# A minibinder against a pentapeptide repeat-containing protein

The binder covered a patch of strands and loops near the N-terminus of a pentapeptide repeat-containing protein, where aromatic and aliphatic side chains lay among charged ones.

Target sequence: MEDLIHIQKTFEKIVFIDKRVNNREFEDCIFKNCDFSNSDFSNNTFMDCEFIDCNLSMTQLLGTSLKTVNFTNCKLMGIQFHSCTDFLFGVNFQDCVLDYSSFSNKKMPKTKFNNCSMKEVSFIGTILTQSVFDNCNLEGAIFNDTQLKEVNFLTAYNYKIDPEYNPMKKARFSSQGIPGLLDKYDIKIQ

Starting binder, a 66-residue minibinder: MSDERYIYDVYDDDGDEVEIEVIFSPGGDTEDNLDSLEFMKDVYREEYGDPVDEPMEEVMEIVRER

Folding the sequences together gives this model.
């Protein structure tokens, strides 16, 4: 009988390519130096977990709960976070590659992204109130119908955000980032 | 010190050849290594069936005896 509930475990150097890890609960677990790329991690629960130095690119998360999960120095390319369950969804990212991932329609206020590459990430319909993008590359990131109230973009760069379609009351931008709010007007800034 | 790599070929319940690769750091915590190996065994067993038990137990015994 497999053990489907993992509490206070540290998993190191696991390589799962194209594997299925489903219907499991992980509480207070640490995943370190693991490669889970292209694996099916659907229908799991992760609560108070950390992923450190892991490759999770193209991993499937359909129906998975992420409750207070921190990612440090991870590759998270092409992750469809929108497919995760909504209840208590909570993630934070430090030194991660999130290129081509989606957070569409997620409620994620007070979320921290530090030193992340976020090229072509989707935030369509996302609630990001009071979130922080610290030293993040947002090239091609899609903001449409995104709640940006009190979001900190001071050190973020390469973003293009239309203020008419993305509420941003009290959001903070650097002066160098302001042209990204004017992109829709096709003007020349010299 | 380099990571240790163990590669096993087994035949699953359908007769298909399956490669099992296990990597761990020789200086790592023995209990963490064994917890990782137990998790891997469970995942491989769900996919390939009972034939994975013997090679996985061999690796776990190597880790216990270091």
């Amino acid at each position: 009988m497999e053990d489907l509930i993992h509490i206070q475990k540290t998993f190191e150097k696991i390589v799962f390519i194209d594997k299925r890890v489903n219907n499991r609960e992980f509480e207070d677990c640490i995943f370190k130096n693991c490669d889970f790329s292209n694996s099916d991690f659907s229908n799991n629960t992760f609560m108070d977990c950390e992923f450190i130095d892991c490759n999770l690119s193209m991993t499937q998360l359909l129906g998975t709960s992420l409750k207070t999960v921190n990612f440090t120095n991870c590759k998270l390319m092409g992750i469809q976070f929108h497919s995760c369950t909504d209840f208590l969804f909570g993630v934070n990212f430090q030194d991660c590659v999130l290129d081509y991932s989606s957070f569409s329609n997620k409620k994620m206020p007070k979320t921290k992204f530090n030193n992340c590459s976020m090229k072509e990430v989707s935030f369509i319909g996302t609630i990001l109130t009071q979130s922080v993008f610290d030293n993040c590359n947002l090239e091609g990131a899609i903001f449409n119908d995104t709640q940006l109230k009190e979001v900190n973009f001071l050190t973020a760069y390469n973003y293009k955000i239309d203020p008419e379609y993305n509420p941003m009351k009290k959001a903070r931008f650097s002066s160098q980032g302001i042209p990204g709010l004017l992109d829709k007007y096709d003007i020349k800034i010299q | 010190m380099s990571d240790e790599r163990y590669i096993y070929d087994v035949y699953d319940d359908d007769g298909d050849e399956v490669e099992i690769e296990v990597i761990f750091s020789p200086g790592g915590d023995t209990e963490d290594n064994l917890d990782s190996l137990e998790f891997m065994k469970d995942v491989y067993r769900e996919e390939y069936g009972d034939p994975v038990d013997e090679p996985m137990e061999e690796v776990m015994e190597i880790v216990r005896e270091r």

The binder's first helix lay across the target's Phe11, Ile14, Phe16, Val21 and Phe26, a hydrophobic surface bordered by Lys9, Glu12, Lys13, Lys19 and Arg24. All structures and binding effects here were computed from models, not measured. Each variant was built on the baseline, meaning the best design up to that point. Substitutions are always in the binder, and target residues are identified as such.

## The first helix and the target's loops

The first variant had serine in place of Met1 and glutamine in place of Glu47, a pair predicted to benefit binding. Position 1 made no lasting contact either way. Glu47, on the first helix, had only grazed the target's Asp18 and Lys19, whereas glutamine rested against Lys19 and hydrogen-bonded to the backbone of Arg20. An amide can donate a hydrogen bond where a carboxylate cannot, which may explain the gain. Both substitutions were kept.

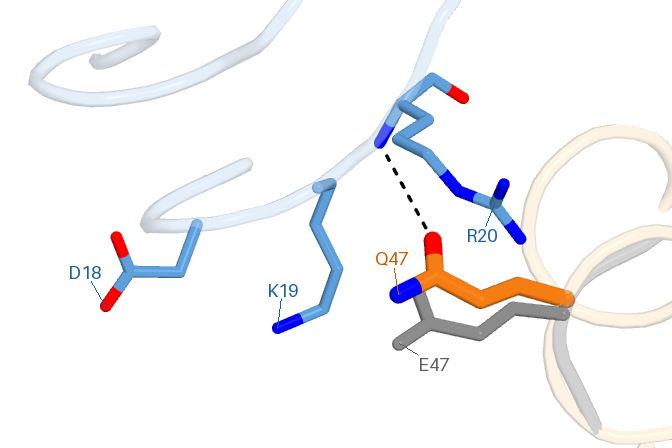
Glutamine in place of Glu47 near the target's Asp18, Lys19 and Arg20, with the old side chain gray, the new one orange and target residues blue. The close-ups each come from a single predicted structure, whose polar contacts are dashed; the description keeps to bonds found in a majority of the models.

With glutamate in place of Phe24 and tyrosine in place of Val43, predicted affinity trailed the baseline's by a wide margin. No reliable bound arrangement emerged. Val43 had nestled against the target's Phe16 and Val21, where tyrosine may have been too large. Phe24, on the second strand, had made no steady target contact, but a charge there could have disturbed the binder's fold.

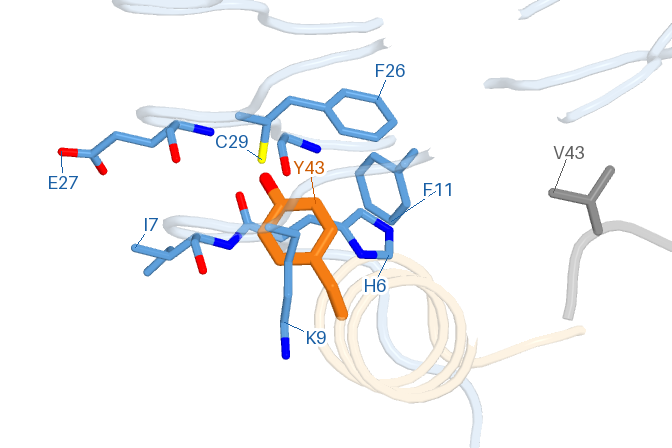
Tyrosine in place of Val43, overlaid on the baseline's pose, with target residues including His6, Phe11 and Phe26.

In the variant with threonine in place of Ser36 and glutamine in place of Met40, the modelled association was stronger than the baseline's. Threonine preserved serine's hydrogen bond to the backbone of the target's Glu12 and its contact with Ile14, while glutamine lay against the target's Ile14 and Phe16 as methionine had. The binder's Glu21 also reached the target's Val15. Threonine's extra methyl may have improved the fit, though neither substitution was tested alone. This became the baseline.

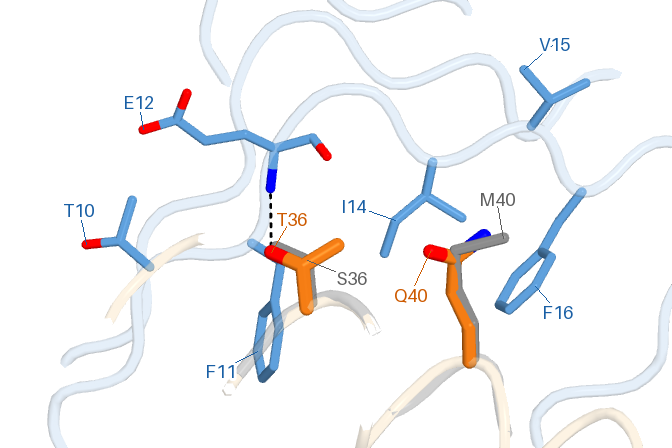
Threonine in place of Ser36 and glutamine in place of Met40, with the target's Glu12, Ile14 and Phe16.

## The hydrophobic patch and its rim

Given phenylalanine in place of both Glu21 and Thr36, and alanine in place of Phe39, the binder was expected to grip far more loosely. The model could not place it with confidence. Phe39 had spanned the target's His6, Phe11, Ile14 and Phe26, which alanine is too short to do. The new rings also removed the hydroxyl that had bonded to the target's Glu12 and added bulk beside its Val15, so several causes were plausible.

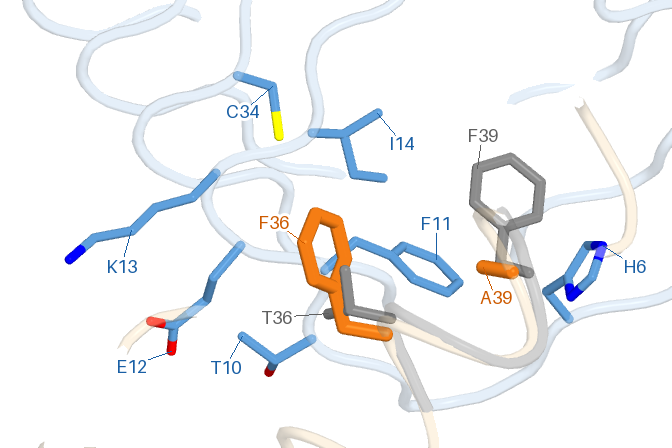
Alanine in place of Phe39 and phenylalanine in place of Thr36, overlaid on the baseline's pose, with the target's Phe11, Glu12 and Ile14.

Threonine in place of Asp32, leucine in place of Tyr44 and serine in place of Pro51 were together predicted to be beneficial. Asp32 had touched the target's Thr10 while sitting near the like-charged Glu12; threonine contacted both, presumably without the repulsion. Leucine retained tyrosine's contacts with the target's Phe16 and Lys19, and position 51, on the second helix, stayed clear of the interface.

Elsewhere, Ile23 gained the target's Val15 and Val43 its Arg24, while Phe39 lost the target's Phe16 and Arg24, and Tyr48 its hydrogen bond to the target's Lys19. All three substitutions were carried forward.

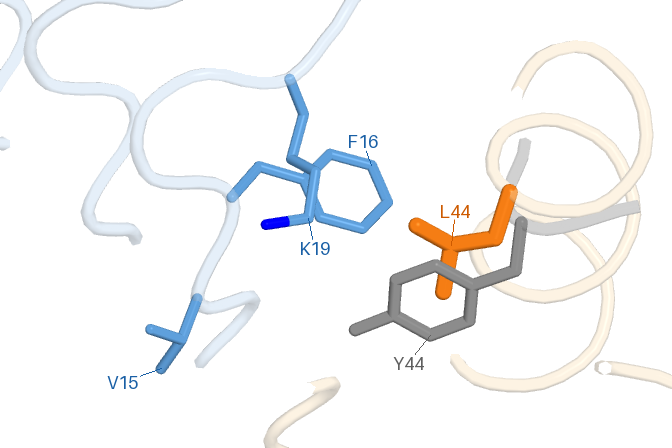
Leucine in place of Tyr44, with the target's Val15, Phe16 and Lys19.

The computed affinity with histidine in place of Gln40 and leucine in place of Gln47 fell far below the baseline's. The complex had no dependable pose. Leucine could not repeat the side-chain hydrogen bond to the backbone of the target's Arg20, and a rigid imidazole may have fitted the target's Ile14 and Phe16 less well than flexible methionine or glutamine.

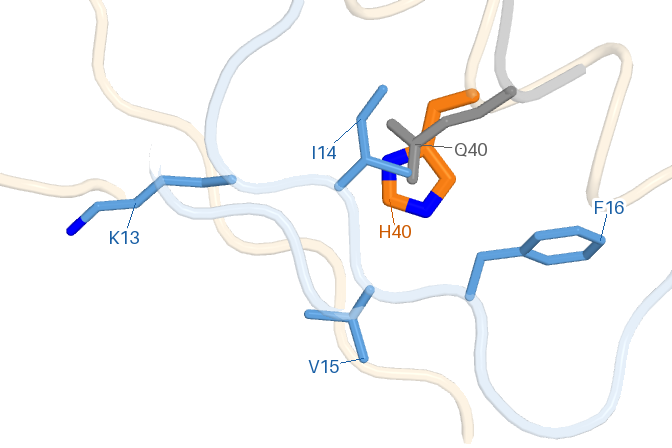
Histidine in place of Gln40, with the target's Lys13, Ile14, Val15 and Phe16.

Leucine in place of Glu19, with tyrosine in place of Phe39, gave a much weaker predicted association. Its geometry was left uncertain. Glu19, on the second strand, had only brushed the target's Lys19, so suspicion fell more on position 39. Tyrosine's hydroxyl needs room and a polar partner, and may have lacked them among the target's Phe11, Ile14 and Phe26.

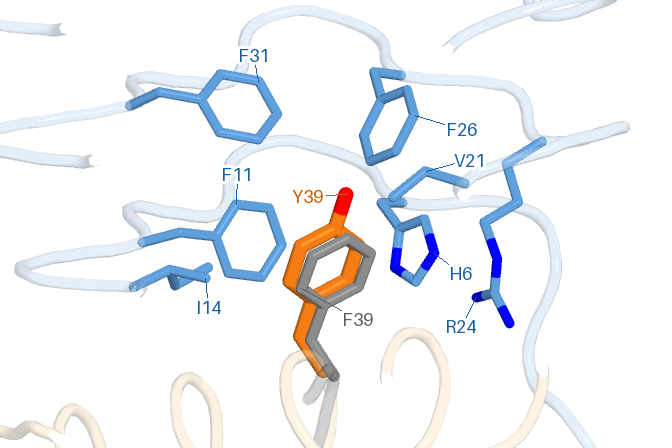
Tyrosine in place of Phe39, overlaid on the baseline's pose, with the target's His6, Phe11, Ile14 and Phe26.

Once alanine stood in place of Phe39, glycine in place of Gln40 and valine in place of Leu44, the expected grip was far looser. No convincing complex was found. All three substitutions shortened side chains that had covered the target's hydrophobic patch, from Phe11 to Phe16, and glycine may also have destabilized the helix.

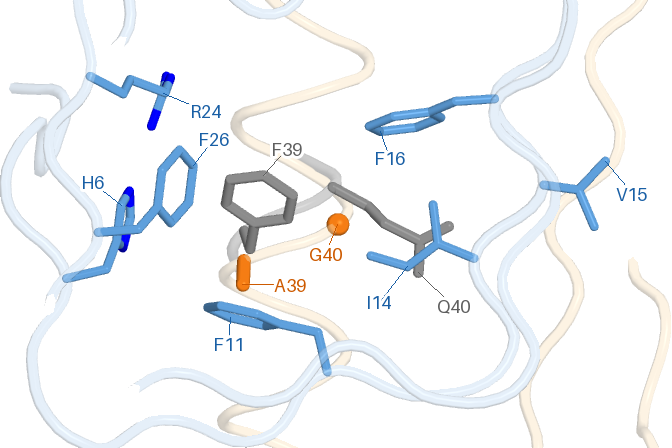
Alanine in place of Phe39 and glycine in place of Gln40, overlaid on the baseline's pose, with the target's Phe11, Ile14, Phe16 and Phe26.

## The binder's strands and the helix near the target's Lys9

For predicted binding, glutamate in place of Tyr11 with glutamine in place of Glu21 was an improvement. Position 11, on the first strand, had no steady target contact before or after, and glutamine lay against the target's Val15 just as glutamate had. A neutral amide may suit that nonpolar neighbor, but the contacts did not explain the gain. The pair entered the baseline.

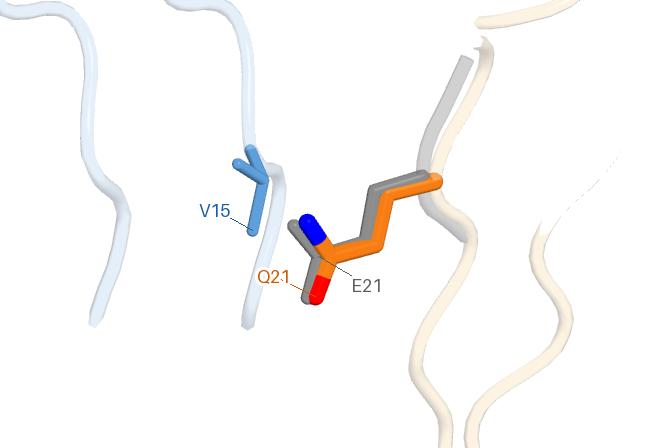
Glutamine in place of Glu21, beside the target's Val15.

The modelled affinity with threonine in place of Asp35 and aspartate in place of Glu38 roughly equalled the baseline's. Threonine gave up the salt bridge to the target's Lys9 but still touched that residue and added Phe11, possibly an even trade. Position 38 stayed off the target. Asp42 picked up the target's Glu2, and Val43 lost its contact with the target's Val21. The baseline was unchanged.

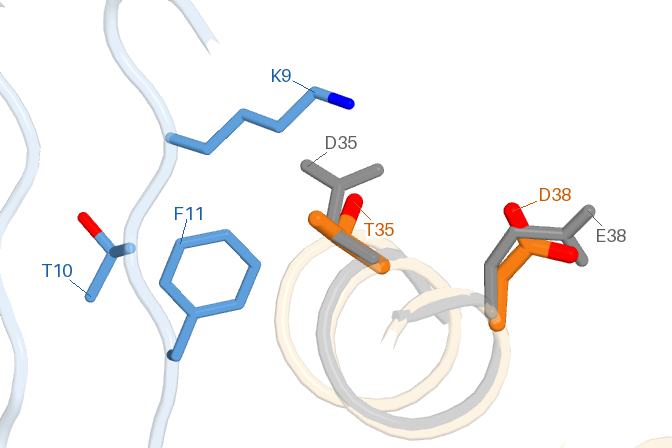
Threonine in place of Asp35 and aspartate in place of Glu38, with the target's Lys9, Thr10 and Phe11.

In the variant with serine in place of Asp35 and tyrosine in place of Phe39, the computed association was far weaker. The binder's placement was unresolved. Serine could not form the salt bridge to the target's Lys9, but threonine had done without it. Tyrosine at 39 was therefore the likelier cause, as in its earlier pairing.

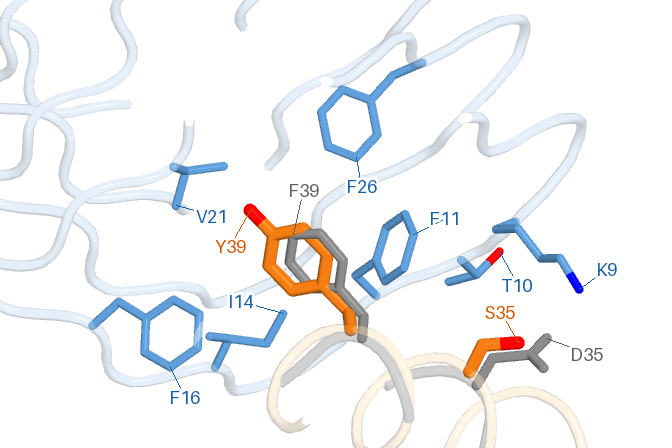
Tyrosine in place of Phe39 and serine in place of Asp35, with the target's Lys9, Phe11, Ile14 and Phe26.

With tyrosine in place of Phe24 and threonine in place of Asp35, the binder was expected to hold about as tightly as the baseline. Position 24 remained away from the target, and threonine again exchanged the salt bridge to the target's Lys9 for contact with Phe11. Glu46 came near the target's like-charged Glu2. The salt bridge again seemed replaceable, though neither substitution was kept.

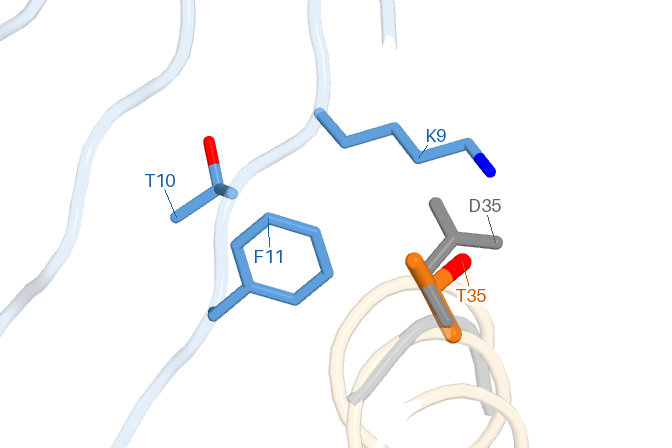
Threonine in place of Asp35, with the target's Lys9, Thr10 and Phe11.

## The center of the helix and the contacts at Lys13 and Val15 of the target

Glycine in place of Gln21, serine in place of Thr36 and leucine in place of Phe39 were predicted to be strongly detrimental together. Glycine lost the target's Val15, serine kept threonine's contacts, and leucine reached the target's Phe11, Ile14 and Phe26 but not His6. Ile23 also left the target's Lys13 and Leu44 its Phe16. Although Asp35 gained the target's Phe11, thinner packing overall probably accounted for the drop.

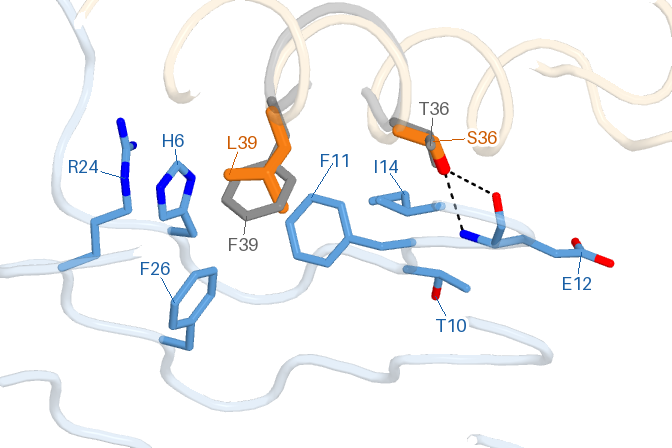
Leucine in place of Phe39 and serine in place of Thr36, with the target's His6, Phe11, Glu12, Ile14 and Phe26.

Predicted affinity with glycine in place of Asp3 and threonine in place of Val43 lagged far behind the baseline's. The binder's loop lost its salt bridge to the target's Lys13. Threonine kept contact with the target's Phe16 and hydrogen-bonded to Arg24, but left Val21. Phe39 gained contacts, while Gln21 lost the target's Val15, Ile23 its Lys13, and Asp35 its salt bridge. Either the missing charge or a hydroxyl on the hydrophobic patch could have been responsible.

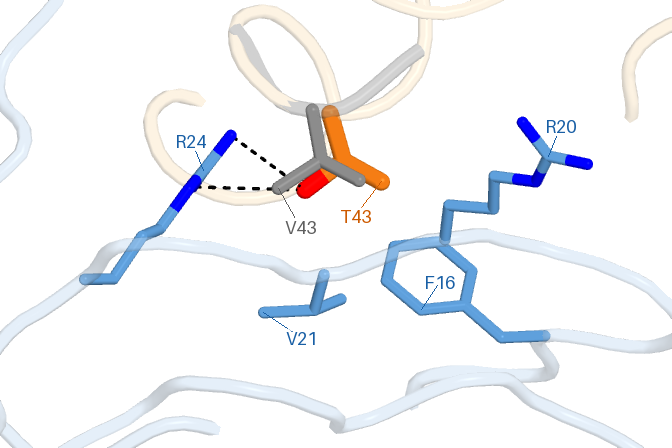
Threonine in place of Val43, with the target's Phe16, Arg20, Val21 and Arg24.

With leucine in place of Gln21 and valine in place of Ile23, the modelled association was about as strong as the baseline's. Leucine maintained contact with the target's Val15, while the shorter valine only skimmed the target's Lys13 and Val15, where isoleucine had packed. The effects may have been small or offsetting, and the baseline stood.

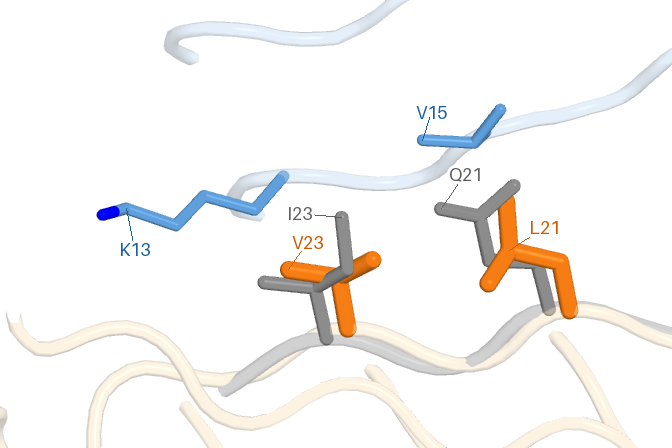
Valine in place of Ile23 and leucine in place of Gln21, with the target's Lys13 and Val15.

Given glutamate in place of Ile23 and leucine in place of Phe39, the binder was expected to grip more loosely. Glutamate scarcely reached the target's Lys13 and Val15 and formed no salt bridge. Leucine touched the target's His6, Phe11, Arg24 and Phe26 but lost Ile14. In both of its variants leucine missed part of phenylalanine's footprint, suggesting that the broad ring fitted better.

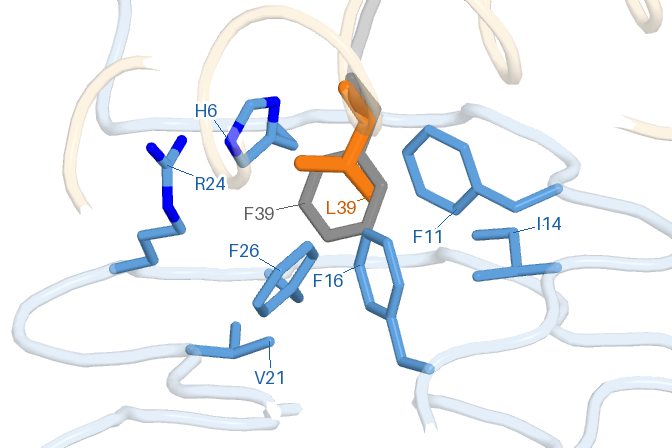
Leucine in place of Phe39, with the target's His6, Phe11, Ile14, Arg24 and Phe26.

## What this surface asks of a binder

The best design carried Ser1, Glu11, Gln21, Thr32, Thr36, Gln40, Leu44, Gln47 and Ser51. It was predicted to bind far better than the start, with a confidently modelled interface.

Final binder: SSDERYIYDVEDDDGDEVEIQVIFSPGGDTETNLDTLEFQKDVLREQYGDSVDEPMEEVMEIVRER

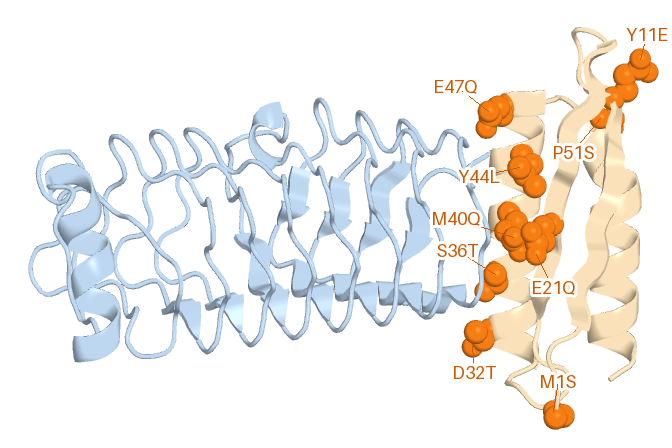
The final complex, with the target pale blue, the binder pale orange and side chains that differ from the start as orange spheres.

The predictions favored phenylalanine at binder position 39, against the target's His6, Phe11, Ile14 and Phe26. Every variant with alanine, leucine or tyrosine there fared worse, though each carried other substitutions. Over the target's Phe16, they favored flexible glutamine at 40 and aliphatic side chains at 43 and 44, namely valine and leucine.

At the rim, they favored threonine at 36 and glutamine at 47 for hydrogen bonds to the target's backbone, and uncharged threonine at 32 beside its Glu12. Aspartate at 3 paired with the target's Lys13, glutamate at 46 with its Arg24, and tyrosine at 48 with its Lys19. Position 35 accepted aspartate or threonine, and glutamine or leucine at 21 covered the target's Val15 alongside isoleucine or valine at 23.

Subject to the same caution about combined substitutions, the predictions argued against rings at 36, 40 and 43, glycine at contact positions, and a hydroxyl or a shortened side chain in the middle of the hydrophobic patch.